# Substitutions in a minibinder against a snail MgsA-domain protein

The target is the MgsA AAA+ ATPase C-terminal domain-containing protein of the snail Biomphalaria glabrata. The sequence used here may be one domain of it.

Target sequence: MRGSDASAALYWMTRMLEGGENPLFIARRLVIFASEDIGLADPAALNLAVATHQACQFIGMPECNLNLAHCVIYLARAPKSTEVLQALQAARKCVQSHQGALPPVPLHLRNAPNKFLKNLGNDLL

The binding site is mostly helical. It offers a hydrophobic surface that includes Ala9, Trp12, Met13, Met16, Phe33, Val72 and Leu75, along with basic Arg15 and Arg29 and acidic Glu36 and Asp37.

Starting binder, 63 residues: MSYRELSPEERRRLRQEAYEFEFLYDLMGGEEHRRRAIEEHRRRGDLEQFREALREVLREAER

The predicted pose of the binder on its target:
Amino acid sequence: MRGSDASAALYWMTRMLEGGENPLFIARRLVIFASEDIGLADPAALNLAVATHQACQFIGMPECNLNLAHCVIYLARAPKSTEVLQALQAARKCVQSHQGALPPVPLHLRNAPNKFLKNLGNDLL
Amino acid sequence: MSYRELSPEERRRLRQEAYEFEFLYDLMGGEEHRRRAIEEHRRRGDLEQFREALREVLREAER
Repeated sequence: MRGSDASAALYWMTRMLEGGENPLFIARRLVIFASEDIGLADPAALNLAVATHQACQFIGMPECNLNLAHCVIYLARAPKSTEVLQALQAARKCVQSHQGALPPVPLHLRNAPNKFLKNLGNDLL
Repeated sequence: MSYRELSPEERRRLRQEAYEFEFLYDLMGGEEHRRRAIEEHRRRGDLEQFREALREVLREAER
């Protein structure tokens, strides 16, 4: 029963708010999940989450409860995809493996006398 | 240190994190959020205290 739908999510959100949680913290989490867990499966989700965050900033509690609830219901019902998250993680792995102990200078740059390194260090400068 | 030995402030914090855990689980679902929460609390060293807080808030919600 618990952990299955928007009603349960709203229950726990209400407990957070009654416990003194900042509504902007909740809205920030919704923005993150709109890309991380929904992503391209429903492109409108991110726009709603950002608008919700802005609404919470403008009007505050208690009225922004309705903005938060609106967003929560939408996100809970939306189709889900983690493809954006997965793609980002793969890109980070690629960069991290490239940052080994001896980062290579590309061979064509290593032997070329040119002015290519405004932001990069190498032996030519 | 056990959950019951924590200060009232630390217990309140863990309860808020438990509420957030359930909120995120219900909102998005999935084993991924469970795994991430476990890894974070293991790194912090308070995983068992967090589990106790979670059990407490779930019992309160069972009504």

The binder meets this site mainly through helix 1, with further contacts from helices 2 and 3. Each mutant is made from, and compared with, the best design so far, called the template. All structures and binding effects here are inferred by computation rather than observed.

## Y19R+L27Y

According to the prediction, this mutant binds far worse than the starting template. In the template, binder Tyr19 lies against target Trp12, Arg15 and Met16 and hydrogen-bonds to Arg15, while binder Leu27 touches target Leu75 and Ala76. The mutant cannot be placed reliably. Charge repulsion at position 19 and crowding at 27 are both plausible causes.

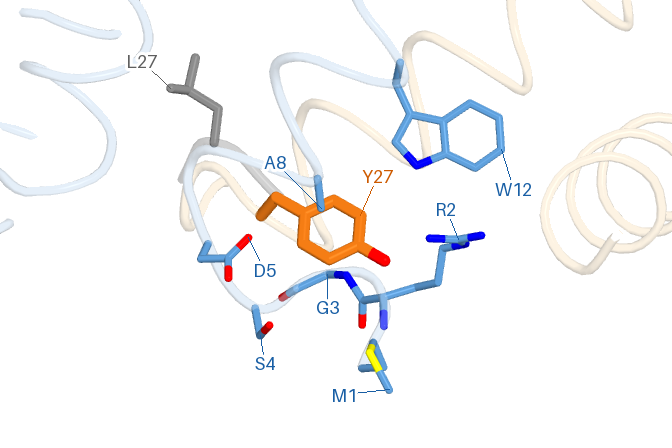
L27Y overlaid on the template's pose, with the old side chain gray, the new one orange, and target residues including Asp5, Ala8 and Trp12 blue. Throughout, dashed lines are the polar contacts of just the one model drawn; the text counts only contacts that most of the models share.

## E20Q+L24R+H33A

Predicted binding with E20Q+L24R+H33A roughly holds, and the template stays. Binder Gln20 keeps the glutamate's packing against target Met16 and Phe25 but loses its salt bridge to Arg29. Binder position 24 also loses contact with that arginine, and position 33 has no stable partner before or after. The salt bridge therefore seems dispensable in this setting.

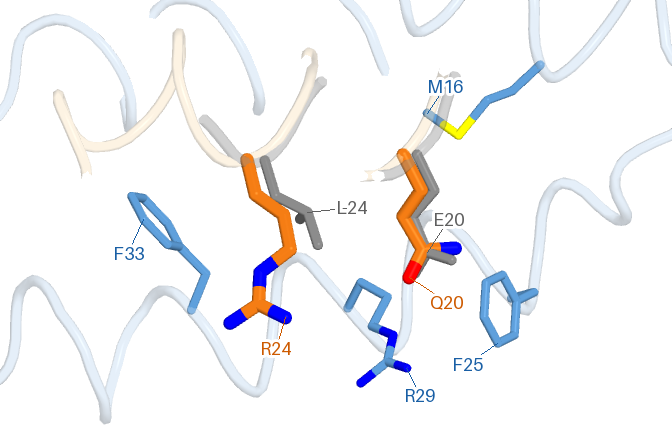
E20Q and L24R beside target Met16, Phe25, Arg29 and Phe33.

## Y19W+F23V

In the presence of Y19W+F23V, modelled binding appears greatly diminished. Binder Phe23 normally nests among target Ala9, Met13, Met16, Ile26 and Val72. Valine probably underfills this hydrophobic pocket, although the mutant has no dependable pose and the larger ring at binder position 19 may share the blame.

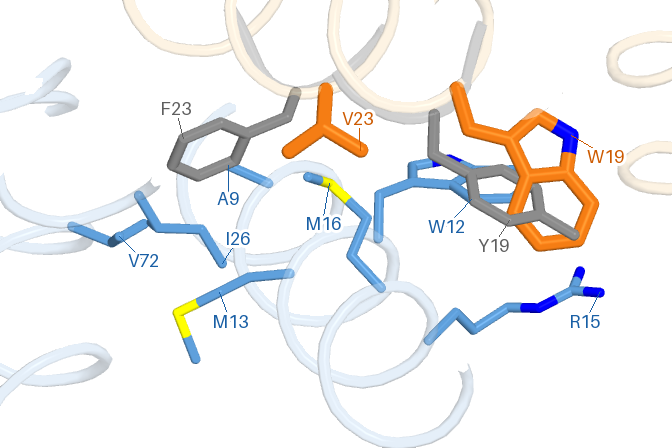
Y19W and F23V with target Trp12, Met13, Arg15, Met16 and Val72.

## Y19V+E60I

Y19V+E60I is worth a look because it is predicted to impair binding severely. Both original binder residues engage target Arg15, Tyr19 by a hydrogen bond and Glu60, from helix 3, by a salt bridge. No trustworthy complex emerges, but neither new side chain could supply those polar interactions.

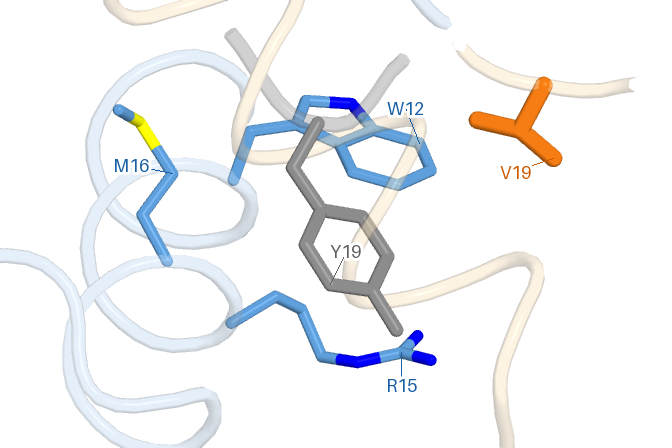
Y19V overlaid on the template's pose near target Trp12, Arg15 and Met16.

## Y19Q+F23Y

The prediction has Y19Q+F23Y binding far worse than the template. Glutamine removes a ring from beside target Trp12, and tyrosine adds a hydroxyl where binder Phe23 meets nonpolar side chains. Burying an unpaired hydroxyl is usually costly, though the mutant's uncertain placement leaves this a conjecture.

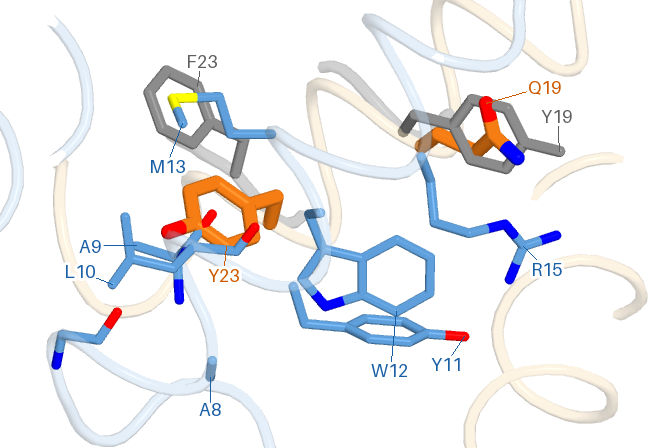
Y19Q and F23Y overlaid on the template's pose near target Ala9, Trp12, Met13 and Arg15.

## Q16G+E22A+E62R

Computed binding with Q16G+E22A+E62R worsens. In the template, binder Gln16 hydrogen-bonds to the backbone of target Met16 and touches Gly19, binder Glu22 rests on target Trp12, and binder Glu62 has no regular partner. The mutant's pose is unresolved. Shortening two contacting side chains may cost packing, and glycine may also loosen helix 1.

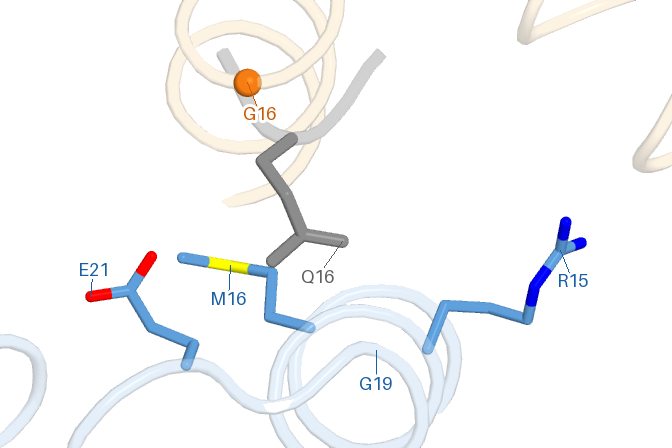
Q16G beside target Arg15, Met16, Gly19 and Glu21.

## E22Q+L24R+D26H

With E22Q+L24R+D26H present, predicted binding is enhanced, and this mutant becomes the template. Binder Gln22 still rests on target Trp12. Binder His26 keeps the aspartate's contacts with target Ala8 and Ala9 but not its hydrogen bond to Trp12. Binder Arg24 trades leucine's packing on target Arg29 for contact with Phe33, while staying near Arg29's like charge. The new packing may help, but no single substitution can be credited.

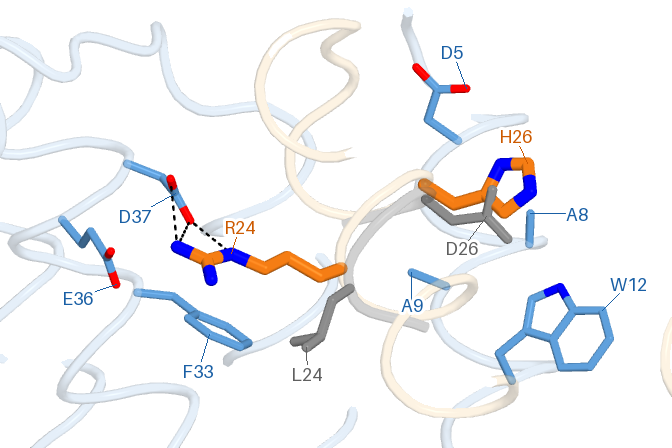
L24R and D26H with target Ala8, Ala9, Trp12, Phe33, Glu36 and Asp37.

## E20R+V57H

E20R+V57H deserves attention because it sharply impairs predicted binding. Binder Glu20 lies against target Met16 and Phe25, and binder Val57, on helix 3, against target Trp12. The mutant finds no convincing placement. Arginine may be repelled by nearby target Arg29, and polar histidine may suit the tryptophan less well than valine does.

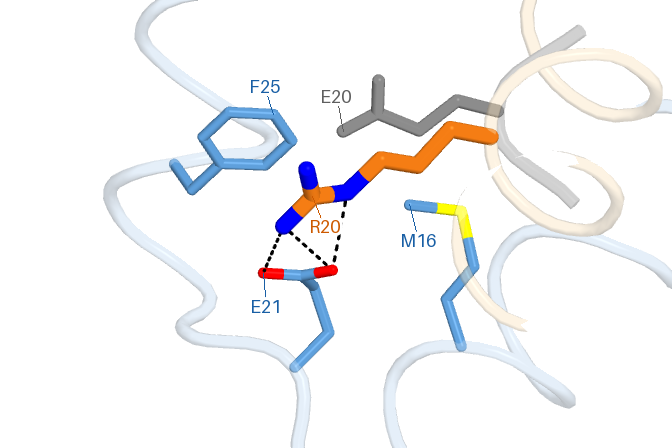
E20R beside target Met16, Glu21 and Phe25.

## Y19E+R24A+L58Y

According to the prediction, this mutant binds about as well as the template, which is retained. Binder Glu19 keeps tyrosine's packing partners and replaces the hydrogen bond to target Arg15 with a salt bridge. Binder Ala24 still touches target Phe33, without placing a like charge near Arg29.

Binder position 58 loses target Trp12 and binder Gln16 loses target Gly19, while binder His33 gains target Phe33 and Asp37. Gains and losses may cancel. In this combination, at least, position 19 need not be aromatic.

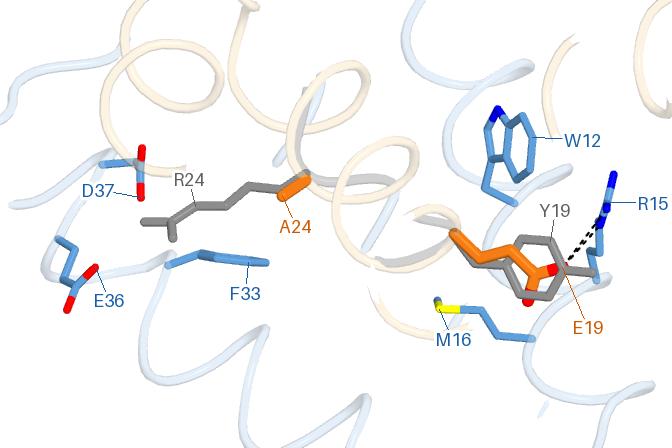
Y19E and R24A with target Trp12, Arg15, Met16 and Phe33.

## Q16N+E32F

Binding with Q16N+E32F is expected to worsen. The shorter binder Asn16 no longer reaches target Gly19, and binder Tyr19 slips off target Met16. On helix 2, binder Phe32 finds target Thr82 and Leu85, where glutamate had no partner, and backbone hydrogen bonds form to target Ser4 and Asp5. These additions apparently fail to repay the losses.

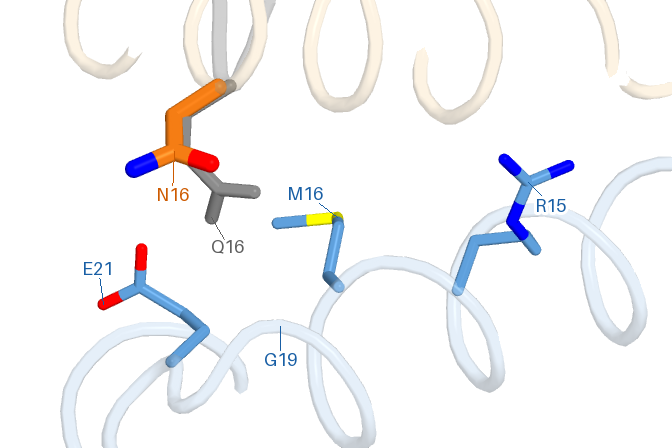
Q16N near target Arg15, Met16, Gly19 and Glu21.

## F21M+E62A

In the presence of F21M+E62A, computed binding appears enhanced, and both substitutions are carried forward. Neither binder position, 21 on helix 1 or 62 on helix 3, makes lasting contact with the target before or after. The contacts do not explain this gain.

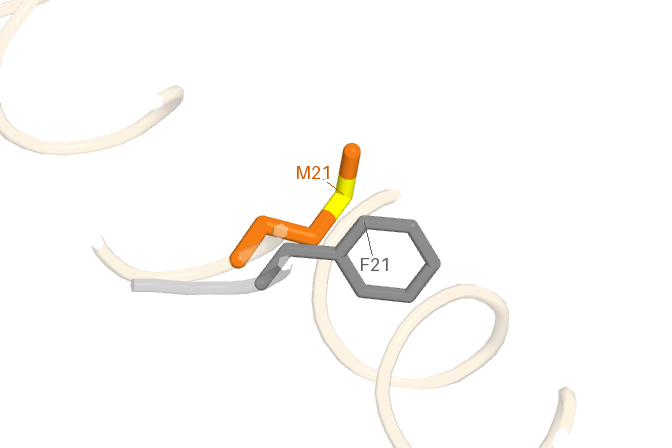
F21M, with no target residue close enough to be drawn.

## Q16M+Y19F+H33G

Q16M+Y19F+H33G is worth a look because it improves predicted binding, making it the new template. Binder Met16 gives up glutamine's hydrogen bond but lies along target Met16, Gly19 and Glu21. Binder Phe19 keeps tyrosine's packing without the hydrogen bond to target Arg15.

Binder Gly33 drops histidine's contact and hydrogen bond with target Asp37, while binder Arg24 gains salt bridges to target Glu36 and Asp37, and binder Leu27 reaches target Ala9. Removing the histidine may make room for the arginine, but the three effects cannot be separated.

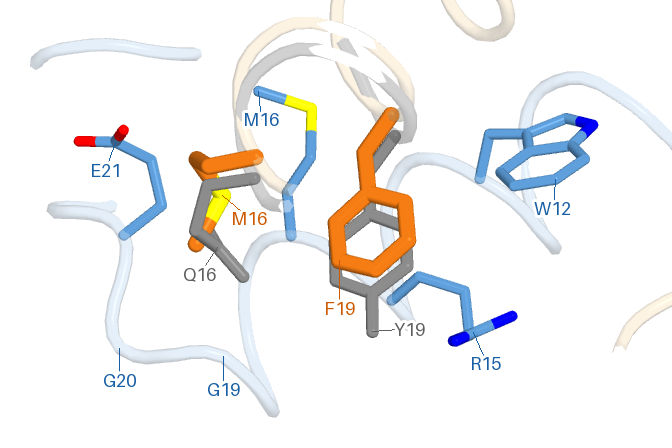
Q16M and Y19F with target Trp12, Arg15, Met16, Gly19 and Glu21.

## E20S+F23L+L27A

The prediction puts this mutant's binding far below the template's. Binder Leu23 keeps target Ala9, Met13 and Val72 but loses Met16, Ile26 and Leu30. Binder Ala27 falls short of target Phe33, Val72, Leu75 and Ala76. Binder Ser20 loses target Phe25 and offers Arg29 a hydrogen bond in place of a salt bridge, and binder Arg24's salt bridges vanish too. The smaller side chains probably leave the hydrophobic surface poorly covered.

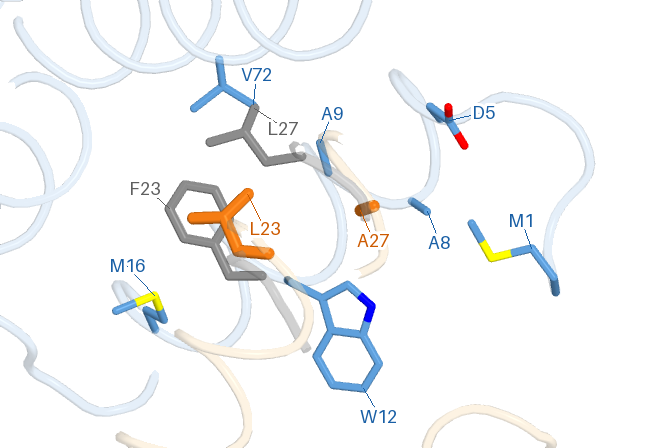
F23L and L27A with target Ala8, Ala9, Trp12, Met16 and Val72.

## F19L+R24F

Modelled binding with F19L+R24F worsens. Binder Leu19 touches the same target residues as phenylalanine. Binder Phe24 lies against target Arg29 and Phe33 but cannot form salt bridges with Glu36 and Asp37. Nearby, binder Leu27 loses target Ala9, and binder Met28 loses target Ile38 and Lys80. The losses cluster near position 24, although leucine may contribute.

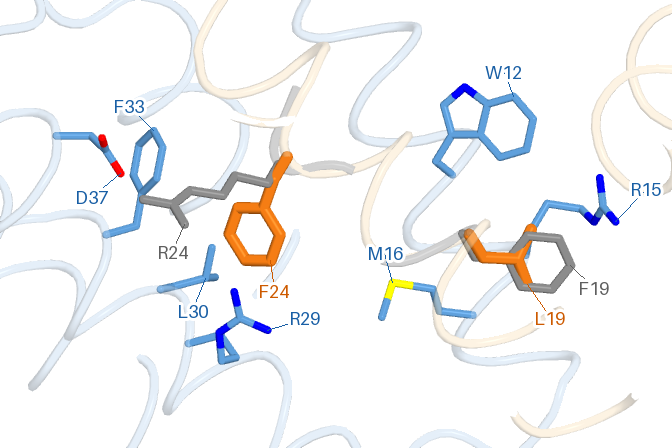
F19L and R24F with target Trp12, Arg15, Arg29, Phe33 and Asp37.

## H26Y+L27M

In the presence of H26Y+L27M, predicted binding appears diminished. Both binder positions keep their packing partners, but position 26 loses a backbone hydrogen bond with target Asp5, while position 27 gains one to target Lys80. Binder Phe23, Arg24 and Met28 lose packing against target Ile26, Phe33 and Ile38, respectively. The longer side chains may shift how helix 1 sits.

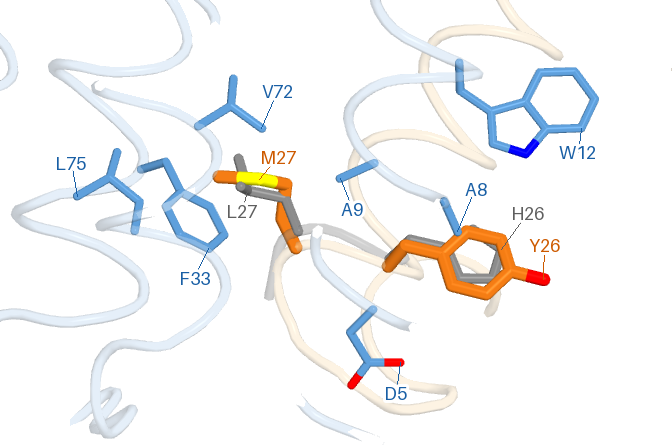
H26Y and L27M with target Asp5, Ala9, Trp12, Phe33 and Leu75.

## Q22Y+F23V+L27Y

Q22Y+F23V+L27Y is instructive because it greatly impairs computed binding. In the template, binder Gln22 touches target Trp12, while binder Phe23 and Leu27 share target Ala9 and Val72. No reliable pose is obtained. Shrinking position 23 while enlarging 22 and 27 plausibly spoils the match in shape.

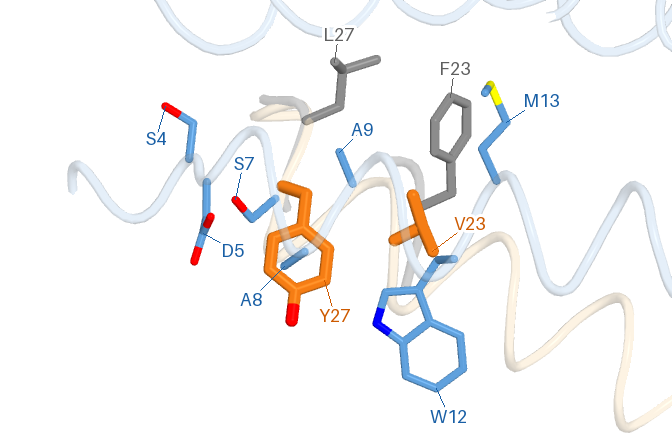
F23V and L27Y overlaid on the template's pose near target Asp5, Ala9, Trp12 and Met13.

## F23N+M28R+L58S

According to the prediction, this mutant binds far worse than the template. It removes binder Phe23 from its pocket, binder Met28 from a patch including target Phe33, Ile38 and Leu75, and binder Leu58 from target Trp12. The resulting complex is too uncertain to read, but polar replacements would be expected to forfeit hydrophobic burial.

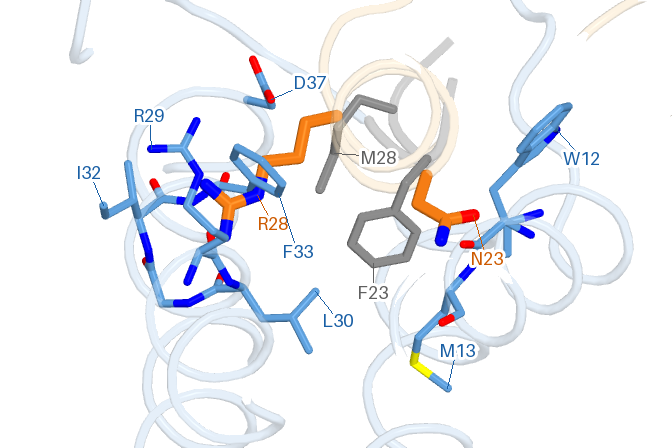
F23N and M28R overlaid on the template's pose near target Met13, Leu30, Phe33 and Asp37.

## F19D+R24Y

Binding with F19D+R24Y is predicted to worsen. Binder Asp19 gains a salt bridge to target Arg15 but loses target Met16, which the longer glutamate reached earlier. Binder Tyr24 touches and hydrogen-bonds to target Arg29, giving up Phe33, Glu36 and Asp37. Binder Leu27 and Met28 lose the same contacts as in F19L+R24F, suggesting a shared disturbance.

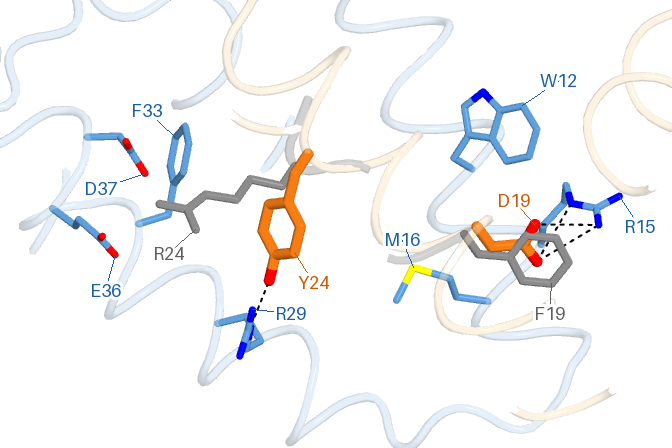
F19D and R24Y with target Arg15, Met16, Arg29, Glu36 and Asp37.

## E20D+R24K

With E20D+R24K present, modelled binding appears greatly diminished. Binder Asp20 keeps the salt bridge to target Arg29 but loses Phe25. Binder Lys24 remains near target Arg29's positive charge while losing Phe33, Glu36 and Asp37, and binder Met28 loses target Ile38. Both substitutions preserve charge, so reach and shape probably matter here.

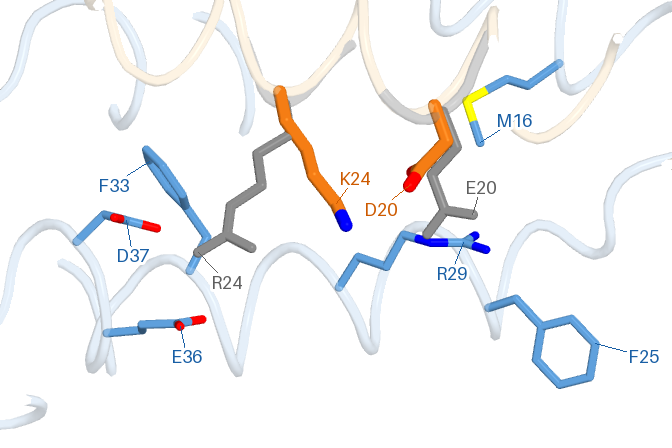
E20D and R24K with target Phe25, Arg29, Phe33, Glu36 and Asp37.

## The final design

The best design is the template established by Q16M+Y19F+H33G. Relative to the start it carries Q16M+Y19F+F21M+E22Q+L24R+D26H+H33G+E62A. It is predicted to bind far better, and its interface is modelled with confidence.

Final sequence: MSYRELSPEERRRLRMEAFEMQFRYHLMGGEEGRRRAIEEHRRRGDLEQFREALREVLREAAR

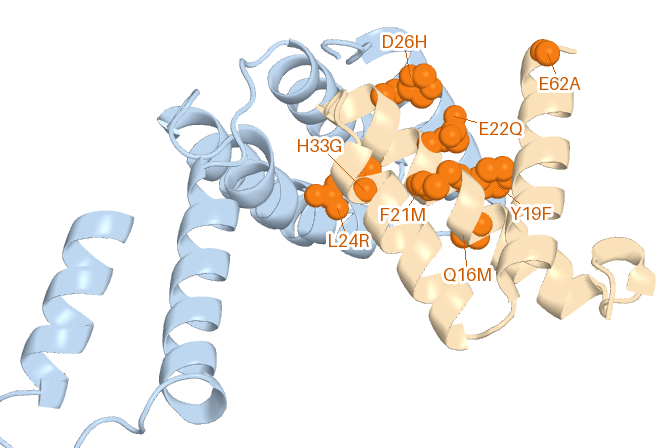
The final complex, with the target pale blue, the binder pale orange, and side chains that differ from the start as orange spheres.

## What this target wants from a binder

The predictions favor a helix with a hydrophobic center: binder Phe23 in the pocket lined by target Met13, Met16, Ile26, Leu30 and Val72, with binder Leu27 and Met28 against target Phe33 and Leu75. Every mutant that replaces Phe23 fares far worse, though each carries other substitutions.

Around this center, they favor binder Met16 along the target's Gly19 to Glu21 stretch, and a side chain at position 19 that spans target Trp12, Arg15 and Met16. Phenylalanine does so, and glutamate is tolerated in one combination. Binder Gln22, His26, Val57, Leu58 and Ala61 surround target Trp12, while binder Glu60 pairs with target Arg15.

In the final setting, the predictions prefer binder Arg24, which reaches target Glu36 and Asp37, although position 24 is more permissive before those bridges form. At binder position 20, reaching target Phe25 may matter more than carrying a negative charge. The combinations to avoid include those that shorten position 16, make position 20 positive, shrink or enlarge Leu27, or put polar groups into the hydrophobic center.